# Reading a nanobody interface on ATP synthase subunit delta, one substitution at a time

The target is ATP synthase subunit delta from a Holophagales bacterium, possibly one domain of it. In bacteria, this subunit helps tie the catalytic head of ATP synthase to its membrane part.

Target sequence: MIYRYARPYAQALMGAAGSLEVAQATRDELTAFAEAMRVVPRLGRMASNPGVPPATKRAVVDEIAGMQGAGALAQRMLRLLLDNYRLVHLPAILEAIDELLDRAHGVVSATVTAAEELDEEQRARLERALEQLSGAEVRLEARVDPSLIGGFVAQFGSYRYDASVRGQLAVLESRLTTESATAAAEA

The binder is a nanobody, a single antibody domain that usually makes most of its contacts through three loops, CDR1 to CDR3.

Starting design: QVQLQESGGGLVQPGGSLRLSCAASGREFRIILMSWFRQAPGKEREFVAVALGTEANSFYADSVQGRFTVSRDDAKNTVYLQMNSLKPEDTAVYYCAILVSRGSSSATLYWGQGTQVTVSA

Modelled complex:
């Protein structure tokens, strides 16, 4: 939906930035502008209103960007979005930028659900293990689910690794059922 | 942290005027937006006005356009709301809202405690 139109703008920003540092800084500046639109929803309505002269729209956007200290790339991106009636989609564009920044950093997001809260040492060991398994830097989000009984379940990308006590009990039960069926057939 | 102090509210008859002010103080910060909101009893908080550096670029809710004027004094970190031709429907608690930046971080919104404006005969 709206997100599939956001990606070309995010890709344009990444290309125009020329470095990861500039892309990150520009992303932060665009986020500050998005917060201004959240505070004053009339900014988005003004930007989307064809009855407002384009010069008036640009003057307001330029003044806000200037007050926040936005750099040249952020200002050019805001003008591009304004001129194409996409300024109200800035939050979705920022999400797309974040995805591209994560990929450029070689970061893979992982969700780990554990039976008990992980302490710092357990978290660090798990991050290192997942990084070795995936071959990439891992951003870990931890959750607690006591129904696991013990251990953890890790999910990243299309992979799911179940090292919980609940999961091990389910595997053992399946093996006993399968082995019984196999023994009966051989007999 | 940023602290906001509103003043200037009160009781006034229909057709009268009030001038609200809101001063921001605290550690070093850069102000992005200075705005006014209001909340009447039983209603949601609504936008009233936003002050930009160029007064011609400031804008207002339709219900107050032509009667209210917003301005800012950046040297004092203060926003003003001049309210003329007041009507009973302008009765509300008026809040200033100031969006600030600290360095390269994302912006933070601060709200004042509010000042009561009452318009009645």
């Amino acid at each position: 939906m709206i997100y599939r139109y956001a990606r070309p703008y995010a890709q344009a920003l990444m290309g125009a930035a020329g470095s990861l540092e500039v892309a990150q800084a520009t992303r932060d500046e665009l986020t500050a502008f998005a917060e201004a639109m959240r505070v004053v929803p009339r900014l988005g309505r003004m930007a989307s209103n064809p009855g407002v002269p384009p010069a008036t729209k640009r003057a307001v956007v330029d003044e806000i960007a200037g007050m926040q200290g936005a750099g040249a790339l952020a200002q050019r991106m805001l003008r591009l979005l304004l001129d194409n009636y996409r300024l109200v989609h800035l939050p979705a564009i920022l999400e797309a930028i974040d995805e591209l920044l994560d990929r450029a950093h070689g970061v893979v997001s992982a969700t780990v659900t554990a039976a008990e809260e992980l302490d710092e040492e357990q978290r660090a060991r798990l991050e290192r293990a997942l990084e070795q398994l995936s071959g990439a830097e891992v951003r870990l989000e931890a959750r607690v689910d006591p129904s696991l009984i013990g251990g953890f379940v890790a999910q990243f990308g299309s992979y799911r690794y179940d090292a919980s006590v609940r999961g091990q009990l389910a595997v053992l039960e399946s093996r006993l059922t399968t082995e019984s069926a196999t023994a009966a057939a051989e007999a | 942290q940023v602290q906001l102090q509103e003043s200037g509210g009160g009781l006034v008859q229909p057709g009268g005027s009030l001038r609200l002010s809101c001063a921001a103080s605290g550690r070093e910060f850069r102000i992005i937006l200075m705005s006014w909101f209001r909340q009447a009893p039983g209603k949601e908080r609504e936008f009233v006005a936003v002050a930009l550096g160029t007064e011609a670029n400031s804008f207002y809710a339709d219900s107050v356009q032509g009667r209210f004027t917003v301005s800012r004094d950046d040297a004092k970190n203060t926003v003003y709301l001049q309210m003329n031709s007041l009507k009973p429907e302008d009765t509300a608690v008026y809040y200033c809202a100031i969006l600030v930046s600290r360095g390269s971080s994302s912006a933070t919104l601060y709200w004042g405690q509010g000042t009561q404006v009452t318009v009645s005969a």

Every structure and every effect on binding described here was computed with a structure prediction model; nothing was measured. Residues are numbered sequentially along each chain, not by an antibody scheme.

## How the starting design sits

The modelled site is mostly helical and largely greasy, with charged residues among the nonpolar ones. From CDR1, the binder's Arg30 and Ile32 rest on target Gln68, while Leu33 reaches Ala36 and Ile64. In CDR2, Leu52 and Asn57 cover Val60, Phe59 fills a patch of Val40, Leu43 and Met46, and the backbones of Gly53 and Thr54 hydrogen-bond to Glu63. CDR3 adds Leu99, Ala107 and Leu109 around Glu35, Ala36 and Val39. At the edge, the binder's framework Asp62 forms a salt bridge with target Arg42.

Each trial is compared with the parent, the best design so far. Substitutions are carried forward only when the predicted ranking improves.

## The CDR3 rim and the CDR2 and CDR1 contacts

Q: What does S106L do, swapping a small polar CDR3 residue for a larger nonpolar one?

A: Predicted binding is essentially unchanged. Ser106 only grazes target Thr31, and Leu106 makes similarly slight contact with Arg27 and Asp28. The added nonpolar surface probably finds little to cover beside these polar residues.

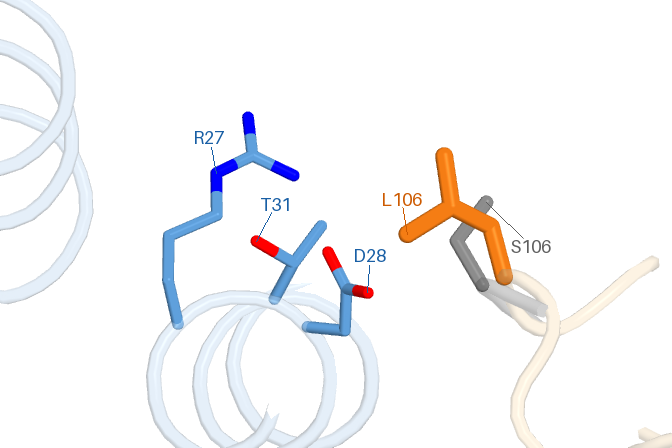
S106L in close-up, with the old side chain in gray, the new one in orange and target residues Arg27, Asp28 and Thr31 in blue. Here and below, any dashes link polar atoms that lie close in one sampled model; the description keeps to bonds found in a majority of the models.

Q: What happens with L52S in CDR2?

A: Predicted affinity is far lower. In the parent, Leu52 lies against target Val60; the model gives Ser52 no reliable position. Serine is smaller and polar, so it is likely a poor replacement beside a nonpolar valine.

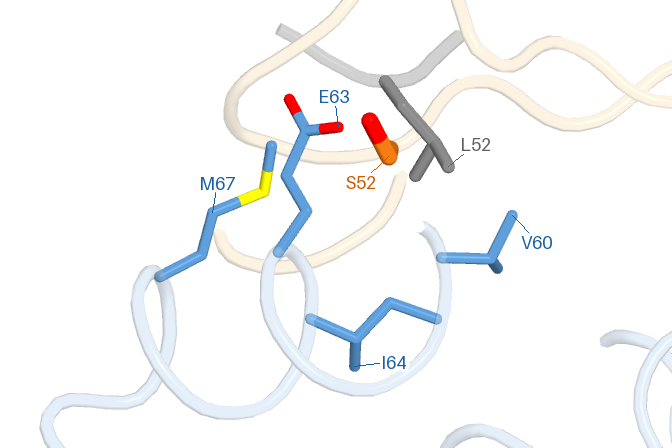
L52S laid onto the parent's pose, near target residues Val60, Glu63, Ile64 and Met67.

Q: How does the parent respond to I32T in CDR1 together with S104Y in CDR3?

A: The pair ranks lower. Ile32 loses its modelled packing against target Gln68, and Thr32 is not placed with confidence. Ser104 had only a faint contact with Asp28, and Tyr104 settles nowhere clear. Losing nonpolar surface at position 32 may contribute, but the trial cannot separate the two substitutions.

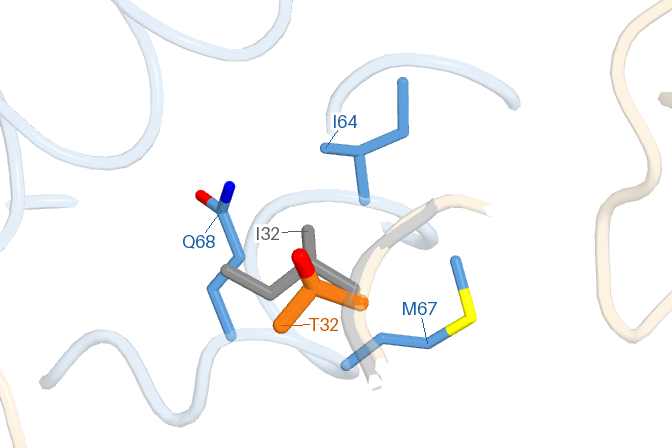
I32T near target residues Ile64, Met67 and Gln68.

Q: Can CDR2 carry an acid at position 59, through F59E?

A: The result is a large predicted loss. Phe59 covers target Val40, Leu43 and Met46, whereas Glu59 has no dependable placement. A charged side chain is probably costly to bury among these nonpolar residues, even with Arg42 nearby.

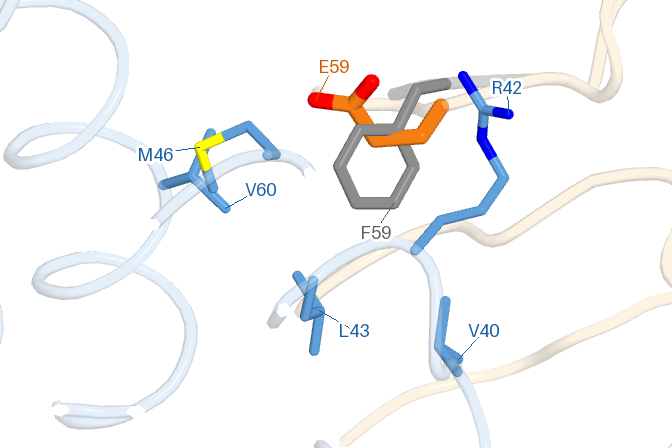
F59E laid onto the parent's pose, near target residues Val40, Arg42, Leu43, Met46 and Val60.

## CDR1 and CDR3 around the helices

Q: What does R30Q change in CDR1?

A: It ranks far lower. Arg30 stretches over target Gln68, a contact the model no longer shows with any certainty for Gln30. Glutamine is shorter and uncharged, so reduced reach is a plausible reason.

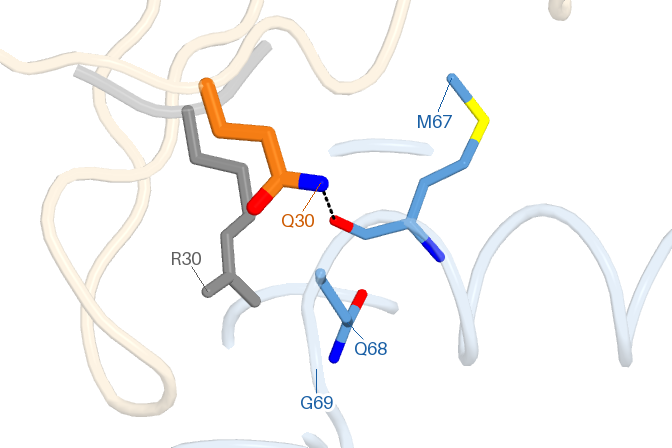
R30Q near target residues Met67, Gln68 and Gly69.

Q: What if the CDR3 side chain at position 109 is removed, with L109G?

A: Predicted binding is much weaker. Leu109 packs against target Val39, and glycine has no side chain with which to replace that contact. The loss of nonpolar surface probably matters here.

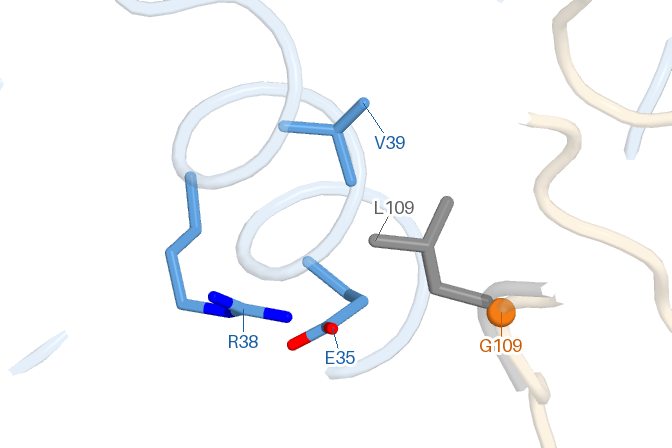
L109G laid onto the parent's pose, near target residues Glu35, Arg38 and Val39.

Q: What do L52G and G53K do together in CDR2?

A: Predicted affinity drops sharply. The parent's Leu52 contact with target Val60 and the Gly53 backbone hydrogen bond to Glu63 both disappear from the confident interface. L52S also ranked far lower, so losing the leucine is a likely contributor, but this trial alone says nothing separate about Lys53.

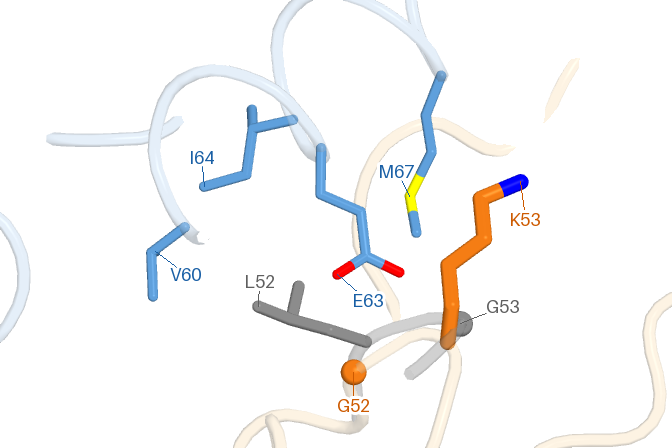
L52G and G53K laid onto the parent's pose, near target residues Val60, Glu63, Ile64 and Met67.

Q: And L99Q with S104T in CDR3?

A: This pair brings another large predicted loss. Leu99 nestles against target Glu35, Ala36 and Val39, while Ser104 has only a marginal contact with Asp28. Neither replacement is confidently positioned. Polar glutamine probably suits the Ala36 and Val39 surface less well, though the shares of the two substitutions remain unknown.

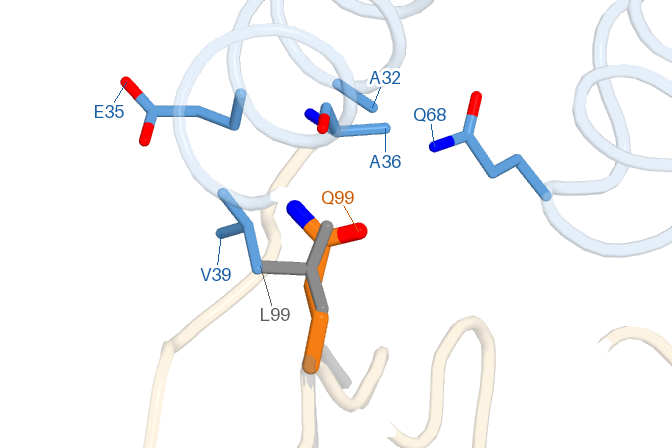
L99Q near target residues Ala32, Glu35, Ala36, Val39 and Gln68.

## CDR2 beside Val60, and CDR1 beside Gln68

Q: What follows from N57F in CDR2 and S101V in CDR3?

A: The pair ranks higher, so both enter the parent. Asn57 packs on target Val60 and hydrogen-bonds to Glu63; Phe57 gives up that bond but spreads over Ala59, Val60 and Glu63. Val101 merely grazes Gln68, where Ser101 had no steady contact. The gain comes despite lost backbone hydrogen bonds from Gly53 and Thr54 to Glu63. Phenylalanine's larger nonpolar surface is a plausible source, but S101V may share in it.

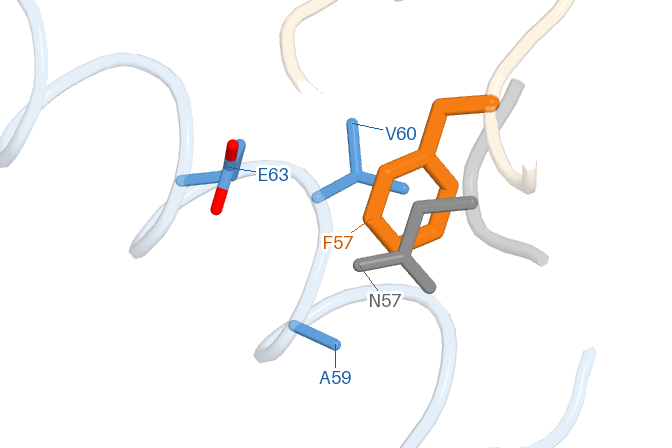
N57F near target residues Ala59, Val60 and Glu63.

Q: Can position 32 hold an acid, as in I32D?

A: Predicted affinity is much lower. Ile32 packs on target Gln68, but Asp32 has no trustworthy pose. Aspartate is smaller and charged, so it probably cannot replace the isoleucine's nonpolar contact.

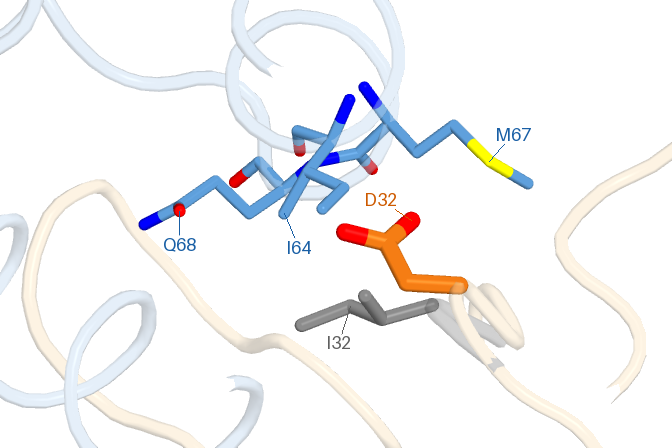
I32D laid onto the parent's pose, near target residues Ile64, Met67 and Gln68.

Q: What about two neighboring CDR1 substitutions, I32H and L33V?

A: Together they rank far lower. The parent's Ile32 touches target Gln68 and its Leu33 packs on Ala36; the model places neither new side chain securely. Swapping isoleucine for the more polar histidine may hurt, as may trimming the leucine, and the trial does not divide the blame.

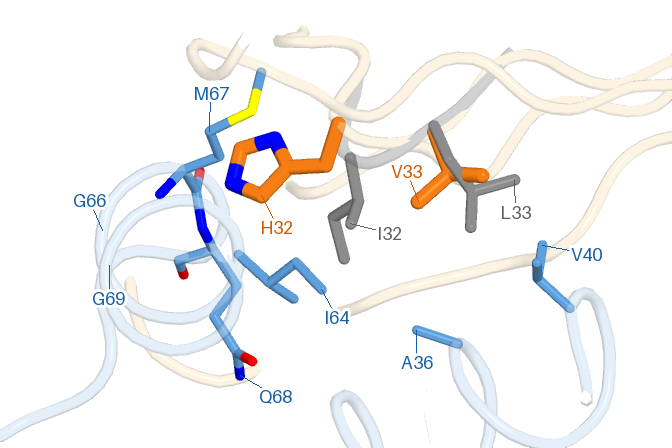
I32H and L33V laid onto the parent's pose, near target residues Ala36, Val40, Ile64, Gly66, Met67, Gln68 and Gly69.

Q: Is a close relative tolerated at position 32, namely I32V?

A: The predicted loss is again large. Val32 remains nonpolar but is slightly smaller, and the confident contact with target Gln68 is gone. Lost size is a possible reason, yet the listed contacts do not explain so steep a drop.

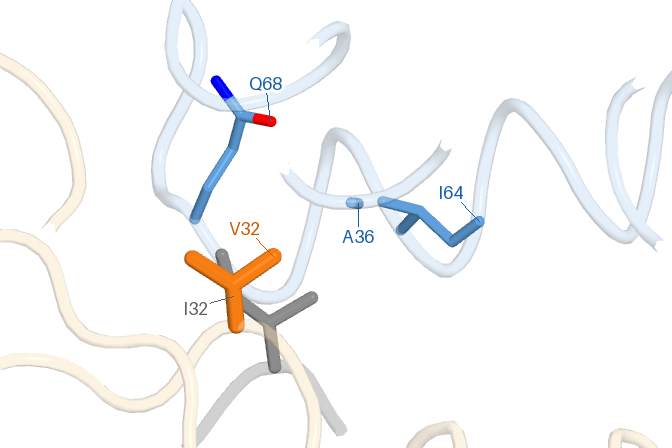
I32V near target residues Ala36, Ile64 and Gln68.

Q: What does L33G do on its own?

A: Predicted binding is weaker. Leu33 packs against target Ala36, and Gly33 has no side chain to do the same. The missing nonpolar surface is the likely reason.

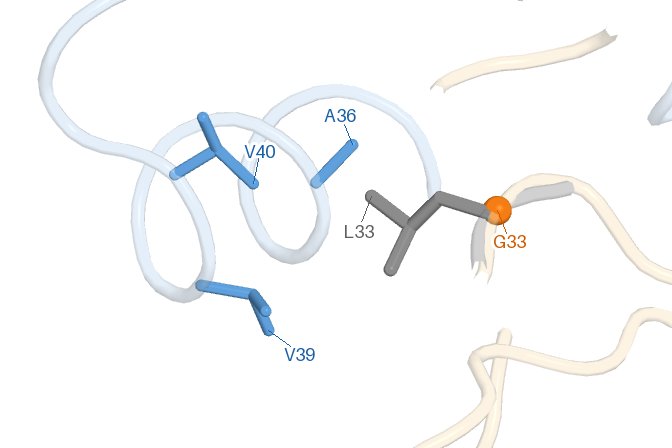
L33G laid onto the parent's pose, near target residues Ala36, Val39 and Val40.

## The CDR2 patch at Leu43, and the CDR3 edge

Q: How does F59M compare with the parent's phenylalanine in CDR2?

A: It brings a predicted gain, and Met59 joins the parent. Phe59 packs on target Arg42 and Leu43 in this parent; Met59 keeps both and adds Met46, while the binder's Phe47 regains contact with Arg42. Methionine's flexible, nonpolar chain probably fits this patch well.

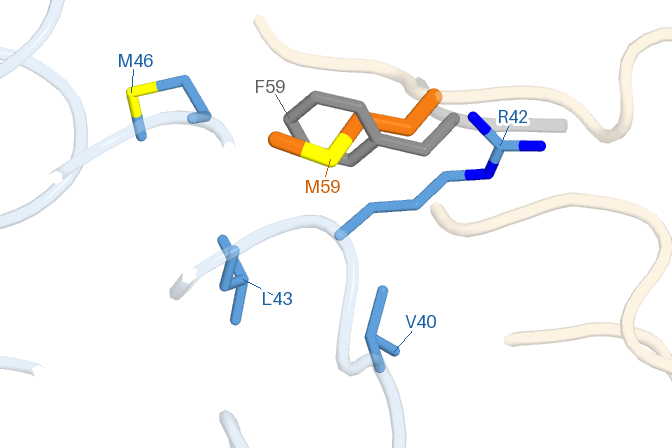
F59M near target residues Val40, Arg42, Leu43 and Met46.

Q: Does a slightly larger side chain help in CDR3, through V101L?

A: The variant ranks lower. Val101 and Leu101 make the same faint contacts with target Ala32 and Gln68, so the contacts leave this loss unexplained.

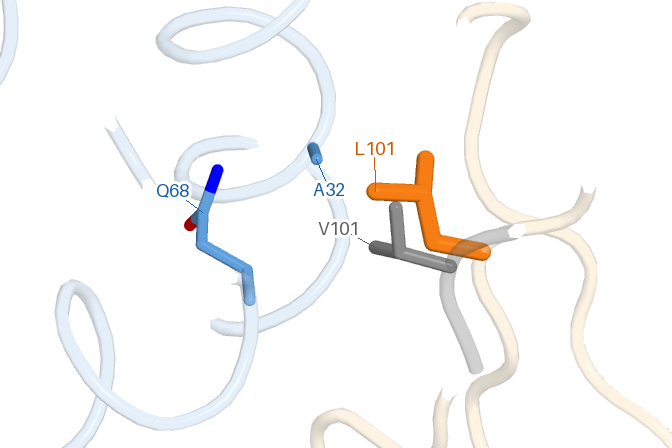
V101L near target residues Ala32 and Gln68.

Q: What happens when I32R and V101I are combined?

A: Predicted binding is far weaker. Ile32's packing on target Gln68 vanishes, as do Val101's slight contacts with Ala32 and Gln68, and neither replacement has a clear pose. Putting a charge where a nonpolar side chain sat may be part of the cause, but V101I could also contribute.

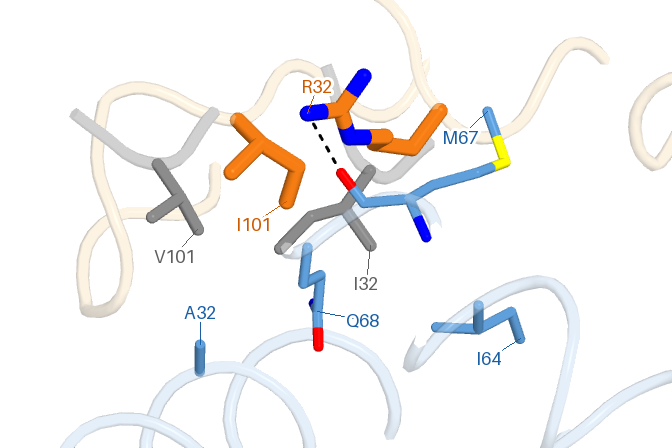
I32R and V101I near target residues Ala32, Ile64, Met67 and Gln68.

Q: What does S106I do at the CDR3 rim?

A: It ranks level with the parent. Ser106 brushes target Thr31, and Ile106 brushes Asp28 instead. Elsewhere, the binder's Leu33 gains packing on Val39 while Arg30 loses a hydrogen bond to the backbone of Met67. As with leucine here, the extra nonpolar bulk probably has little to cover.

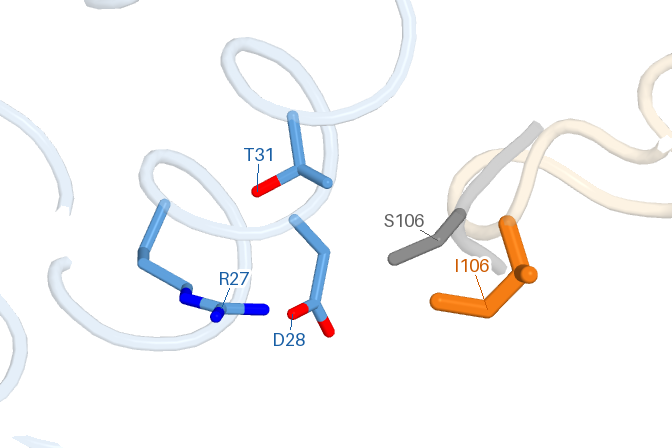
S106I near target residues Arg27, Asp28 and Thr31.

## The CDR2 turn facing Glu63

Q: What does G53K do without any change at Leu52?

A: Predicted affinity is far higher, and Lys53 enters the parent. Gly53 lies only loosely near target Glu63 and Met67. Lys53 packs its side chain on Glu63 and hydrogen-bonds to it through its backbone; the binder's Thr54 also gains a hydrogen bond to Glu63, and Arg30 packs on Met67. Opposite charges on lysine and glutamate plausibly help.

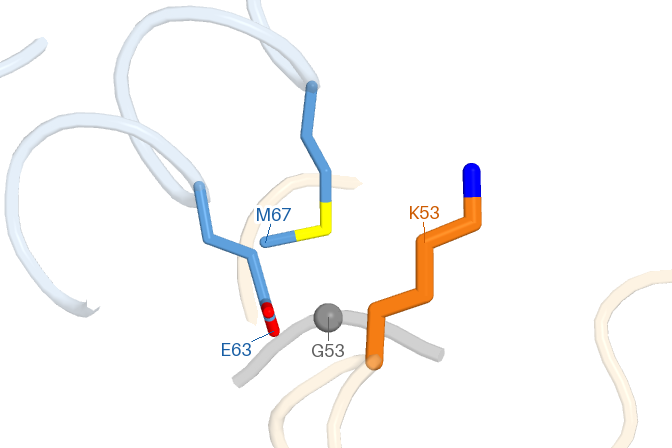
G53K near target residues Glu63 and Met67.

The best design overall therefore carries G53K, N57F, F59M and S101V, and ranks far higher than the starting design.

Final design: QVQLQESGGGLVQPGGSLRLSCAASGREFRIILMSWFRQAPGKEREFVAVALKTEAFSMYADSVQGRFTVSRDDAKNTVYLQMNSLKPEDTAVYYCAILVVRGSSSATLYWGQGTQVTVSA

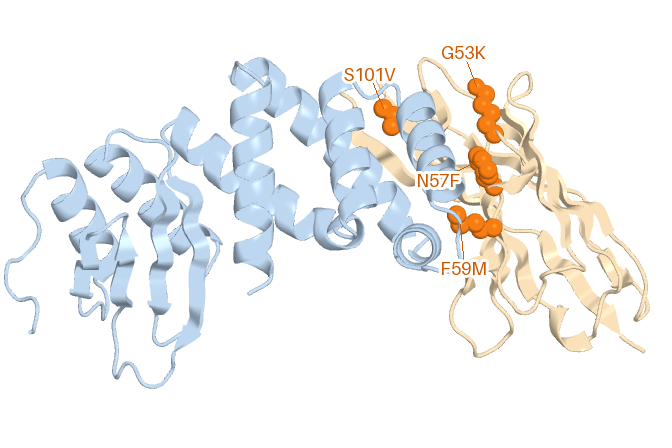
The final complex, with the target in pale blue, the binder in pale orange and the substituted side chains as orange spheres.

## What this target wants from a binder

The predictions favor a nonpolar core with a well-placed positive charge beside it. In CDR2, they favor keeping Leu52 near target Val60 and Ile64, a broad nonpolar side chain at 57, and methionine over phenylalanine at 59, with glutamate there best avoided. Lysine at 53 looks valuable opposite Glu63, provided Leu52 stays.

In CDR1, they favor Arg30 over glutamine, and isoleucine at 32, where every alternative ranks lower, though three were tested with partners. Leu33 also looks worth keeping: glycine is worse alone, while valine was tried only alongside I32H.

In CDR3, removing Leu109 is best avoided, and Leu99 is probably important, although its only test included S104T. Valine at 101 is preferred to leucine, for reasons the contacts do not reveal; its advantage over serine was never isolated. Position 106 seems permissive, with little predicted reward for added bulk. The framework contacts, including Asp62 with target Arg42, were never varied, so their importance remains an open question.